# Antibody mutations against UPF0102 protein GX907_04390

The target is UPF0102 protein GX907_04390 from a Clostridiaceae bacterium.

Target sequence: MSDGELSKRELGRYIEDQAIEILNQRGYILIQRNWWLRSYGEIDIIMAKDQVVCFVEVRGRRMATCTDIYGGAAASLSAEKRRRLRNLATVWLRRNRPDATAELLAFAAEHDSSGRIVNWELIPIM

Starting antibody Fv, with heavy (HC) and light (LC) chains each numbered sequentially: VH: EVQLVQSGAEVKKPGASVKVSCKASGYPFNQLFSHWVRQAPGQGLEWMGRINIEDGETNYAQKFQGRVTMTRDTSISTAYMELSRLRSDDTAVYYCARLQLRYWGQGTLVTVSS VL: QSVLTQPPSVSEAPRQRVTISCSGSSSEFRWMTVHWYQQLPGKAPKLLIYYDDERAAGVSDRFSGSKSGTSASLAISGLQSEDEADYYCAAQMFKSQEWVFGGGTKLTVL

Here is the predicted structure of the unmutated complex.
């Protein structure tokens, strides 16, 4: 791999690092990342803002010129994925902050070919 | 691949001001904070503050409030730190750093003496 | 008082293991992630460990990090003479968002 190109893993890490920096500018502070519950799933980012623990799923997609973005931009995570994230958050809270208020969020990012985020949206997970 | 190159060493008299520059090159992190950290001879690292490169918003350590000014020029990918009313105990190496203190410049020695 | 407290010095023989502690005095410490830096004489600090336990690219697996509710640790195994350096912990304060450093620890390999 040349120094000028990011591997798929490096690109994913770079997108997450940018998401953390963007959220930090908006008052979020990182608590933990890539928390994994064996045989069940993973939470990308766990942050705090205003005494609330925020569980953030980072979703990145390559920027496209197609208008399908408008029709698909409202697409939320599947019901199964949302349920899994709620369960993961519940386990983490029980172990670390059983009395904390929690918020589940999706960080939806569009990035260019080099991985730089060009648009993003923070979406509550219901 | 990110490189931070700082301006050269300076010698100043007490009461003067110094302005240190830090030019970033490599893959740009346009939404990154630029941080400034100093280290007096034989002493530890001391965070001075940060500037948001995108909008210019600053957050200064309380110790330096009123004496430090951080600015940037996005057209040349350069951040600046100015420290006024210099005293001899401001003699230090001044570092810039980016991406939550992951990448560091080479440091700029500022000597304050009469 | 310092928010992050490190021992001023530690020493250990070559090929042995040493642990450098970083104690958080603030109630915020449980909300903070800790980073570790190596500083060789005359050089800028170099990131070793970030977000408590993640090793920076190119850093030997002899370096590892951990954190509990009131303390973080940097462990260095298989000590070599080139590990003689100053080591700093750092973290971002939750409320003020200011960065703080520990006082630094000088490692001597005897």
């Amino acid at each position: 791999m040349s120094d000028g190109e990011l591997s798929k893993r490096e690109l994913g890490r770079y997108i997450e690092d940018q998401a953390i920096e963007i959220l930090n500018q908006r008052g979020y502070i990182l608590i933990q990342r890539n928390w994994w519950l064996r045989s069940y799933g993973e939470i990308d980012i766990i942050m705090a803002k205003d005494q609330v623990v925020c569980f953030v799923e980072v979703r990145g997609r390559r920027m496209a010129t197609c208008t399908d973005i408008y029709g698909g931009a409202a697409a939320s995570l599947s019901a199964e994925k949302r349920r899994r994230l709620r369960n993961l958050a519940t386990v983490w809270l029980r172990r670390n902050r059983p009395d904390a208020t929690a918020e589940l969020l999706a960080f939806a990012a569009e990035h260019d070919s080099s991985g730089r985020i060009v648009n993003w949206e923070l979406i509550p997970i219901m | 691949e990110v490189q931070l190159v700082q301006s050269g060493a300076e010698v100043k008299k007490p009461g003067a001001s110094v302005k240190v520059s830090c030019k970033a090159s490599g893959y740009p992190f346009n939404q990154l904070f630029s941080h400034w950290v100093r280290q007096a001879p034989g002493q530890g690292l001391e965070w001075m503050g940060r500037i948001n490169i995108e909008d210019g918003e600053t957050n200064y350590a309380q110790k330096f409030q009123g004496r430090v000014t951080m600015t940037r020029d996005t057209s040349i990918s350069t951040a600046y730190m100015e420290l006024s009313r210099l005293r001899s105990d401001d003699t230090a190496v001044y570092y810039c750093a980016r991406l939550q203190l992951r990448y560091w410049g080479q440091g700029t020695l500022v000597t304050v003496s009469s | 008082q310092s928010v992050l407290t490190q021992p001023p010095s530690v020493s250990e023989a070559p090929r042995q293991r040493v642990t450098i502690s970083c104690s958080g005095s603030s109630s915020e410490f449980r909300w903070m992630t800790v980073h570790w830096y190596q500083q060789l004489p005359g050089k800028a600090p170099k990131l070793l460990i970030y977000y408590d336990d993640e090793r920076a690219a190119g850093v030997s697996d002899r370096f590892s990090g951990s954190k509990s509710g009131t303390s973080a640790s940097l462990a260095i195994s298989g000590l070599q003479s080139e590990d003689e350096a100053d080591y700093y912990c750092a973290a971002q304060m939750f409320k003020s968002q200011e960065w703080v450093f520990g006082g630094g620890t000088k490692l001597t390999v005897l």

All structures and binding effects here are a prediction model's estimates, and none has been measured.

## Design 1: LC Q92N

Problem: In CDR-L3, LC Gln92 hydrogen-bonds to target Asn24 and rests against target Ile29. What happens if it is shortened to asparagine?

Solution: The mutation is predicted to weaken binding and is dropped. No reliable pose emerges. Asparagine keeps the amide but is one methylene shorter, so it may be unable to reach both partners.

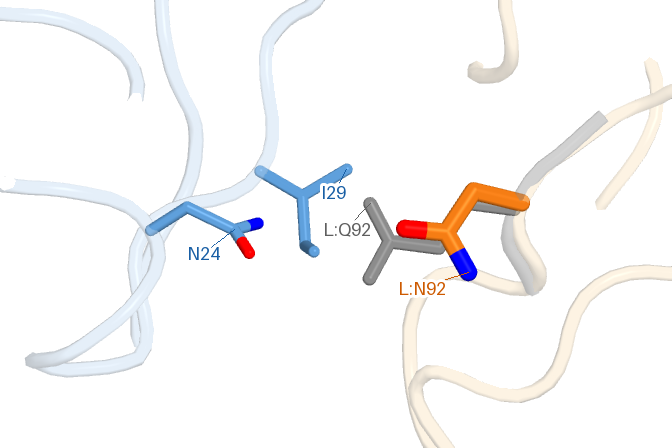
LC Q92N on the earlier pose near target Asn24 and Ile29, with the old side chain gray, the new one orange and target residues blue. Dashes in these pictures mark polar contacts in a single prediction; some don't hold up in repeat predictions, and the text doesn't count them.

## Design 2: HC Y27I

Problem: HC Tyr27, in CDR-H1, lies against target Tyr14. How does isoleucine compare?

Solution: It performs about the same in silico, and the starting design stays. Ile27 finds no stable partner and the antibody shifts. HC Leu32 and HC Gln100 gain hydrogen bonds to target Gln25 and Asn24, respectively, while HC Arg50 loses its bond to Asn24 and some light-chain packing disappears. These changes may cancel out.

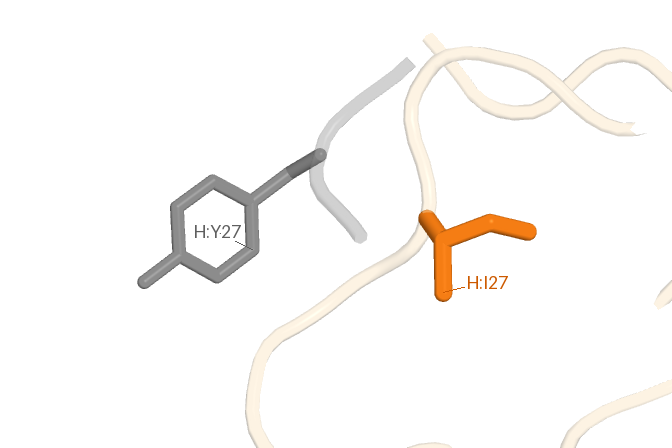
HC Y27I, with the old binder laid onto the new pose and no target residue close enough to draw.

## Design 3: HC L32F

Problem: HC Leu32, in CDR-H1, sits against Glu21 on a target helix. What does an aromatic ring do here?

Solution: The modelled interface improves, making this the best design so far. Phe32 keeps the Glu21 contact and adds a backbone hydrogen bond to target Gln25. Elsewhere, HC Glu54 forms a salt bridge with target Arg26, HC Leu99 meets Glu21 and LC Tyr50 bonds to target Asp17, although LC Thr33 leaves target Ile31. The broader side chain probably seats the loop better on the helix.

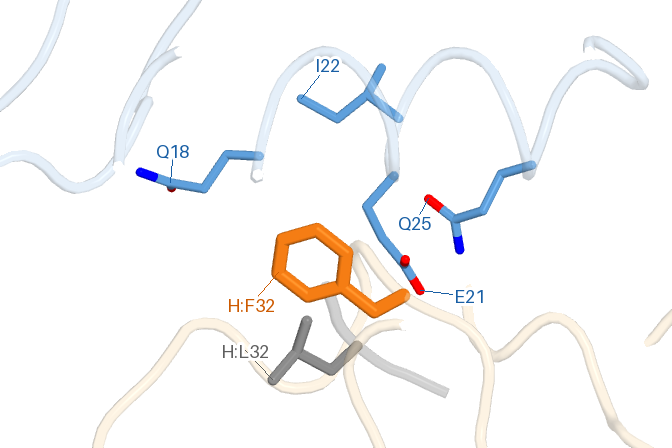
HC L32F beside target Gln18, Glu21, Ile22 and Gln25.

## Design 4: HC F32P

Problem: HC Phe32 touches target Glu21 and bonds through its backbone to target Gln25. What follows from proline in its place?

Solution: The design underperforms badly in silico, with no dependable pose, so Phe32 stays. Proline offers less packing surface, lacks a backbone NH and restricts the loop's shape, any of which could disturb the fit.

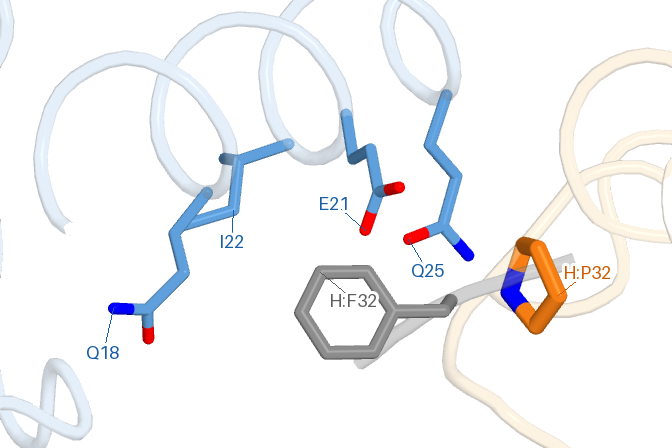
HC F32P with target Gln18, Glu21, Ile22 and Gln25.

## Design 5: HC L99G

Problem: HC Leu99, in CDR-H3, presses against target Glu21. What is the effect of removing its side chain?

Solution: This is predicted to strengthen binding greatly, and Gly99 joins Phe32 in the best design so far. Glycine only grazes target Glu21 and Asn24, and HC Gln100 loses a backbone bond to Glu21. However, the backbones of HC Asn30 and Phe33 gain hydrogen bonds to target Gln25, and HC Gln31 bonds to target Trp120. Leucine may have been holding the helix away from CDR-H1, or glycine's flexibility may let the loops settle.

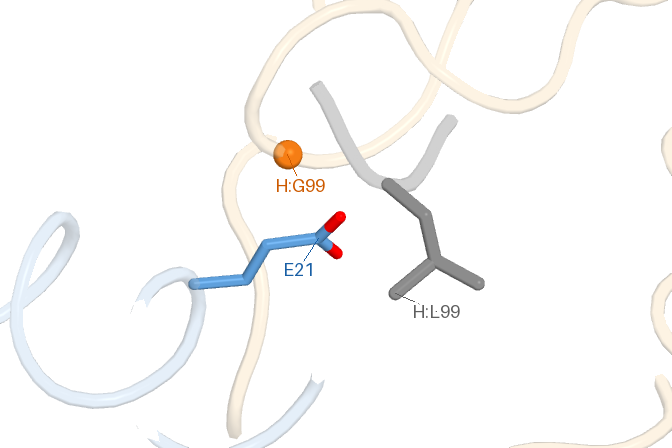
HC L99G next to target Glu21.

## Design 6: HC F32L

Problem: With HC Gly99 in place, HC Phe32 covers target Gln18, Glu21 and Ile22. How does the original leucine fare now?

Solution: The modelled interface deteriorates sharply, and Phe32 is retained. The pose moves, leaving Leu32 just brushing target Gln25. Backbone hydrogen bonds vanish from HC Asn30 and Gln31 to Gln25, and from HC Gly26 to target Arg116. The ring seems to position the whole loop.

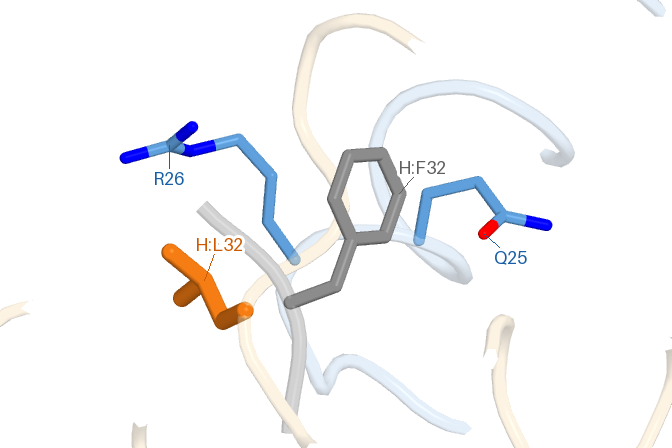
HC F32L near target Gln25 and Arg26, with the old binder laid onto the new pose.

## Design 7: LC T33H

Problem: LC Thr33, in CDR-L1, contacts Leu30 on a target strand. What changes with histidine, which is larger and can also hydrogen-bond?

Solution: Binding is predicted to weaken greatly, so threonine stays. His33 keeps the Leu30 contact and bonds to the backbone of target Ile31. But LC Trp31 loses target Trp92 and Asn96, and LC Gln92 loses target Ile29. The bulkier ring probably displaces neighboring contacts worth more than its new bond.

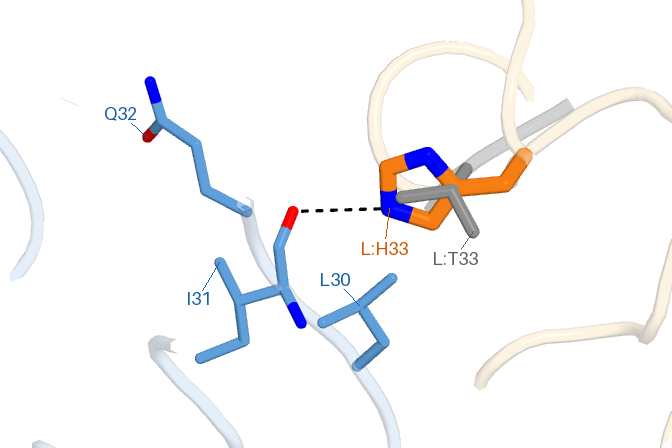
LC T33H alongside target Leu30, Ile31 and Gln32.

## Design 8: HC N52S

Problem: HC Asn52, in CDR-H2, lies against target Gln25 and hydrogen-bonds to its backbone. How does the smaller serine do?

Solution: It underperforms in silico and is set aside. Ser52 hardly reaches Gln25. HC Gln31 and Ile53 lose their backbone bonds to that residue, and Gln31 also loses target Trp120. Gln31 gains a contact with target Ile22 and HC Phe32 a backbone bond to Gln25, apparently too little to compensate. Asparagine's length likely supports the surrounding network.

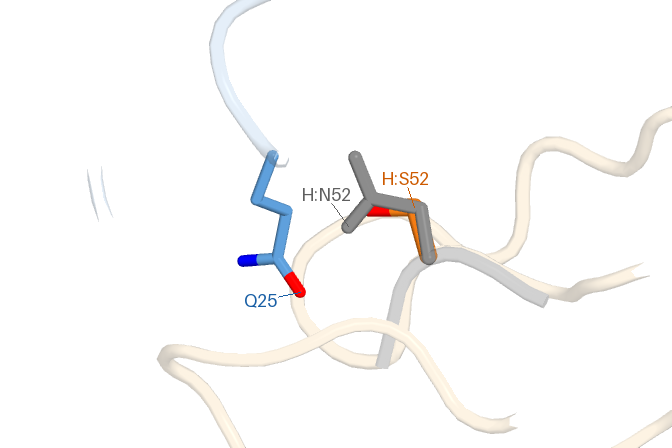
HC N52S beside target Gln25.

## Design 9: HC Y27L

Problem: In the best design so far, HC Tyr27 only skims target Arg116. What does leucine do at this CDR-H1 position?

Solution: The mutation is predicted to weaken binding severely, yields no trustworthy pose and is discarded. So faint a contact does not explain this. Tyrosine might support the present loop shape, but isoleucine was tolerated in the starting design, so the effect may depend on the replacement or the surrounding mutations.

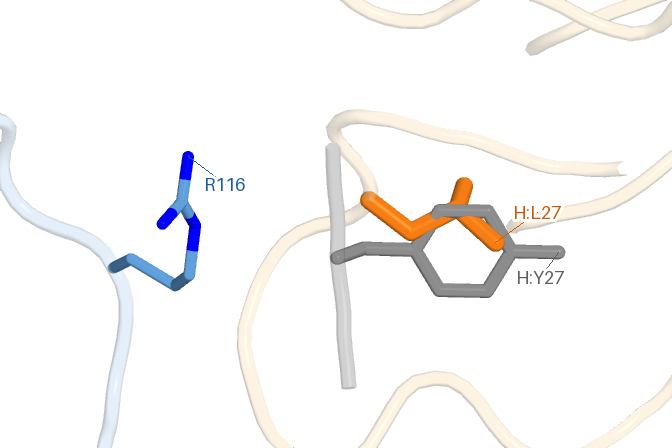
HC Y27L on the earlier pose, near target Arg116.

## Design 10: LC Y50W

Problem: The framework residue LC Tyr50 hydrogen-bonds to target Arg13 and Asp17 and also rests on Asp17. What does tryptophan bring?

Solution: The modelled interface deteriorates markedly, so tyrosine remains. Trp50 touches target Asp17 and Glu21 but makes neither hydrogen bond. HC Gln100 regains its backbone bond to Glu21, while HC Arg102 loses its Asp17 packing and its Glu21 salt bridge. This charged patch appears to suit a hydroxyl better than a larger ring that may crowd the arginine.

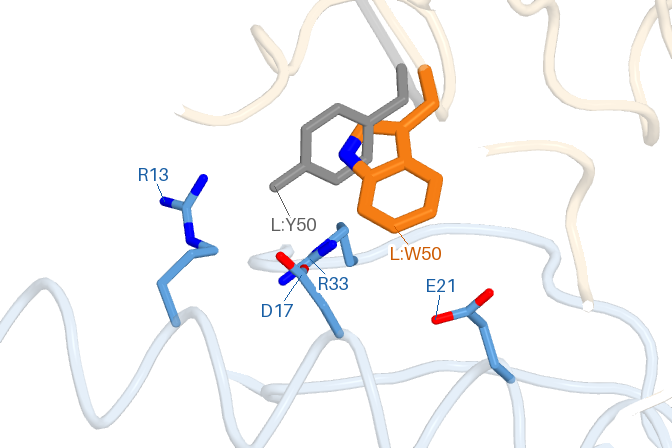
LC Y50W among target Arg13, Asp17, Glu21 and Arg33.

## Design 11: HC F32I

Problem: HC Phe32 spans target Gln18, Glu21 and Ile22. How does isoleucine, also hydrophobic, compare?

Solution: It underperforms by a wide margin in silico, with no convincing pose, and is not kept. Hydrophobicity alone seems insufficient. Like leucine and proline, isoleucine lacks the broad, flat face that phenylalanine lays on the helix.

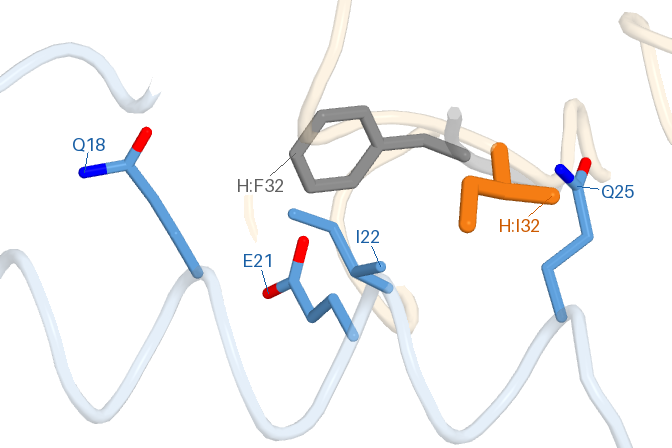
HC F32I on the earlier pose, with target Gln18, Glu21, Ile22 and Gln25.

## Design 12: HC Q31F

Problem: HC Gln31, in CDR-H1, hydrogen-bonds to target Trp120 and, through its backbone, to target Gln25. What happens when it becomes phenylalanine?

Solution: The mutation is predicted to strengthen binding and joins HC Phe32 and Gly99 in the best design so far. Phe31 preserves the backbone bond and nestles against target Ile22, Ile117, Val118 and Trp120. Covering this nonpolar patch, where helix meets strand, probably outweighs the lost side-chain hydrogen bond.

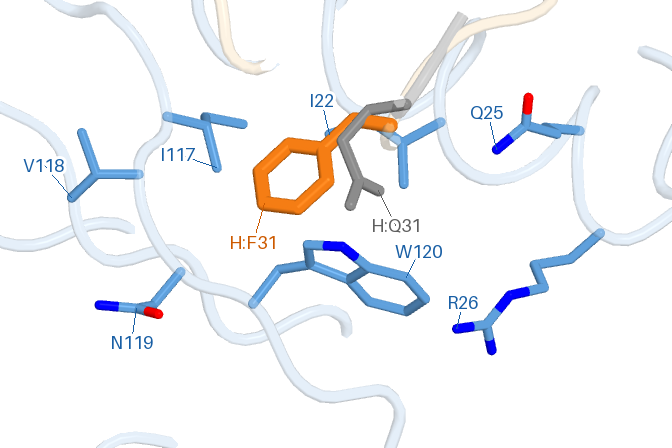
HC Q31F with target Ile22, Gln25, Arg26, Ile117, Val118, Asn119 and Trp120.

## Design 13: HC F32L

Problem: Next to the new HC Phe31, HC Phe32 contacts target Glu21 and Ile22. How does leucine fare with an aromatic neighbor?

Solution: The modelled interface deteriorates steeply, and both rings stay. Leu32 touches the same two residues and adds a backbone bond to Glu21, but the pose shifts. Phe31 trades target Ile22 and its Gln25 bond for a contact with Glu21, and HC Pro28 leaves target Arg116. New light-chain contacts with target Ile29 and Ile31 do not make up the difference. Again, Phe32 appears to hold its neighbors in place.

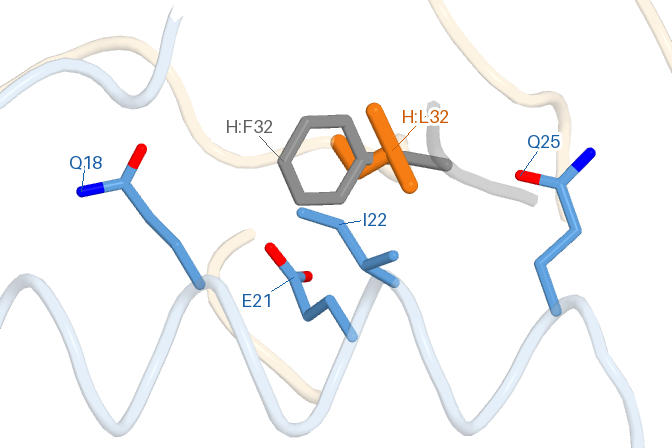
HC F32L near target Gln18, Glu21, Ile22 and Gln25.

## Design 14: LC W31F

Problem: LC Trp31, in CDR-L1, lies against target Ile31, Trp92, Asn96 and Arg97. What is the effect of a smaller aromatic?

Solution: Predicted binding is essentially unchanged, and tryptophan stays. Phe31 on the light chain loses target Trp92 but keeps the other partners, suggesting that a single ring supplies most of the useful packing.

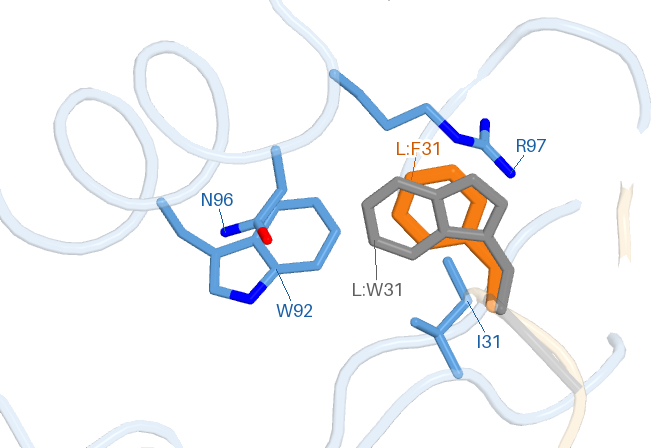
LC W31F among target Ile31, Trp92, Asn96 and Arg97.

## Design 15: HC R102E

Problem: HC Arg102, in CDR-H3, rests on target Asp17 and forms salt bridges with it and target Glu21. What does reversing the charge do?

Solution: The design falls far behind in silico, with no credible pose, and arginine is kept. Glutamate cannot form those salt bridges and is likely repelled by both acids.

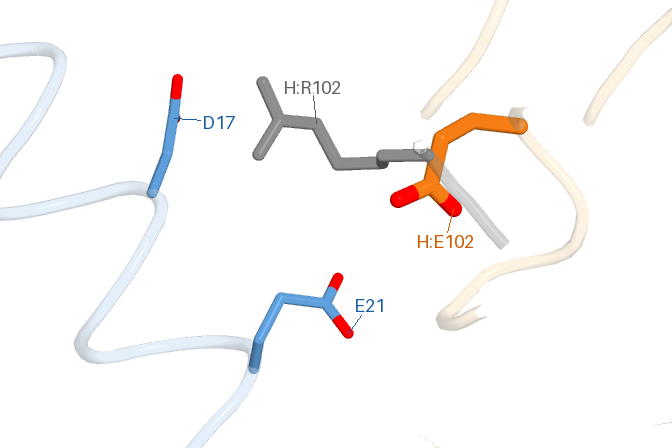
HC R102E facing target Asp17 and Glu21.

## Design 16: LC Y51F

Problem: LC Tyr51, in CDR-L2, sits against target Ile20, Leu30 and Arg33. What happens without its hydroxyl?

Solution: The modelled interface holds steady, and tyrosine remains. Phe51 keeps the same contacts, so the ring seems to do the work here.

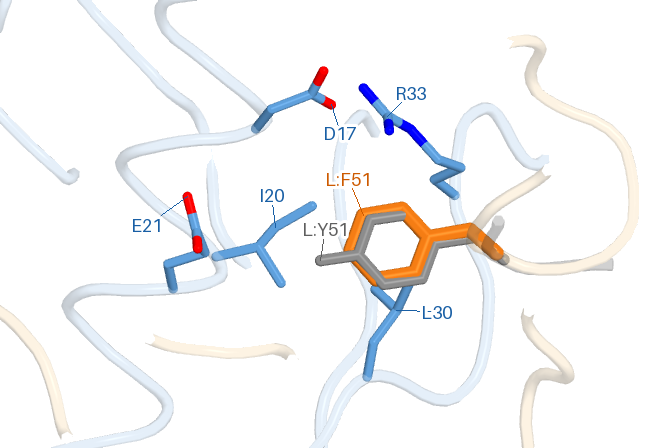
LC Y51F with target Asp17, Ile20, Glu21, Leu30 and Arg33.

## The final design and what the target favors

The best design overall is Design 12, carrying HC Q31F/L32F/L99G. It far outperforms the starting antibody in silico, and its interface is predicted with confidence.

Final sequence: VH: EVQLVQSGAEVKKPGASVKVSCKASGYPFNFFFSHWVRQAPGQGLEWMGRINIEDGETNYAQKFQGRVTMTRDTSISTAYMELSRLRSDDTAVYYCARGQLRYWGQGTLVTVSS VL: QSVLTQPPSVSEAPRQRVTISCSGSSSEFRWMTVHWYQQLPGKAPKLLIYYDDERAAGVSDRFSGSKSGTSASLAISGLQSEDEADYYCAAQMFKSQEWVFGGGTKLTVL

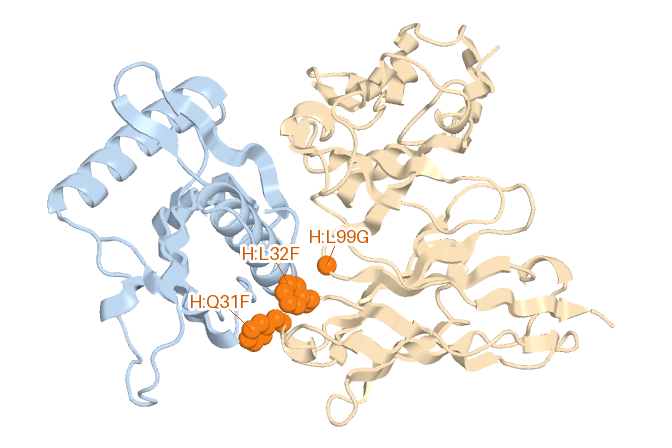
The whole final complex, with the target pale blue, the binder pale orange and side chains that differ from the start as orange spheres.

The predictions favor an interface centered on the target helix from Arg13 to Arg26. Phenylalanine at HC 32 covers target Glu21 and Ile22, and another at HC 31 covers the nonpolar patch around target Trp120. Glycine at HC 99 seems to let these loops settle, with HC Asn52 and several backbone groups hydrogen-bonding to target Gln25.

The helix's acidic residues, Asp17 and Glu21, favor a positive charge at HC 102 and tyrosine at LC 50. Target Asn24 and Ile29 favor the reach of glutamine at LC 92. Around target Leu30 and Ile31, the models prefer compact threonine to histidine at LC 33, and accept phenylalanine as well as the original aromatics at LC 31 and 51.

The predictions argue against aliphatic residues or proline at HC 32, leucine at HC 27 or 99, shorter polar side chains at HC 52 or LC 92, extra bulk at LC 33 or 50, and negative charge facing the target's Asp17 and Glu21.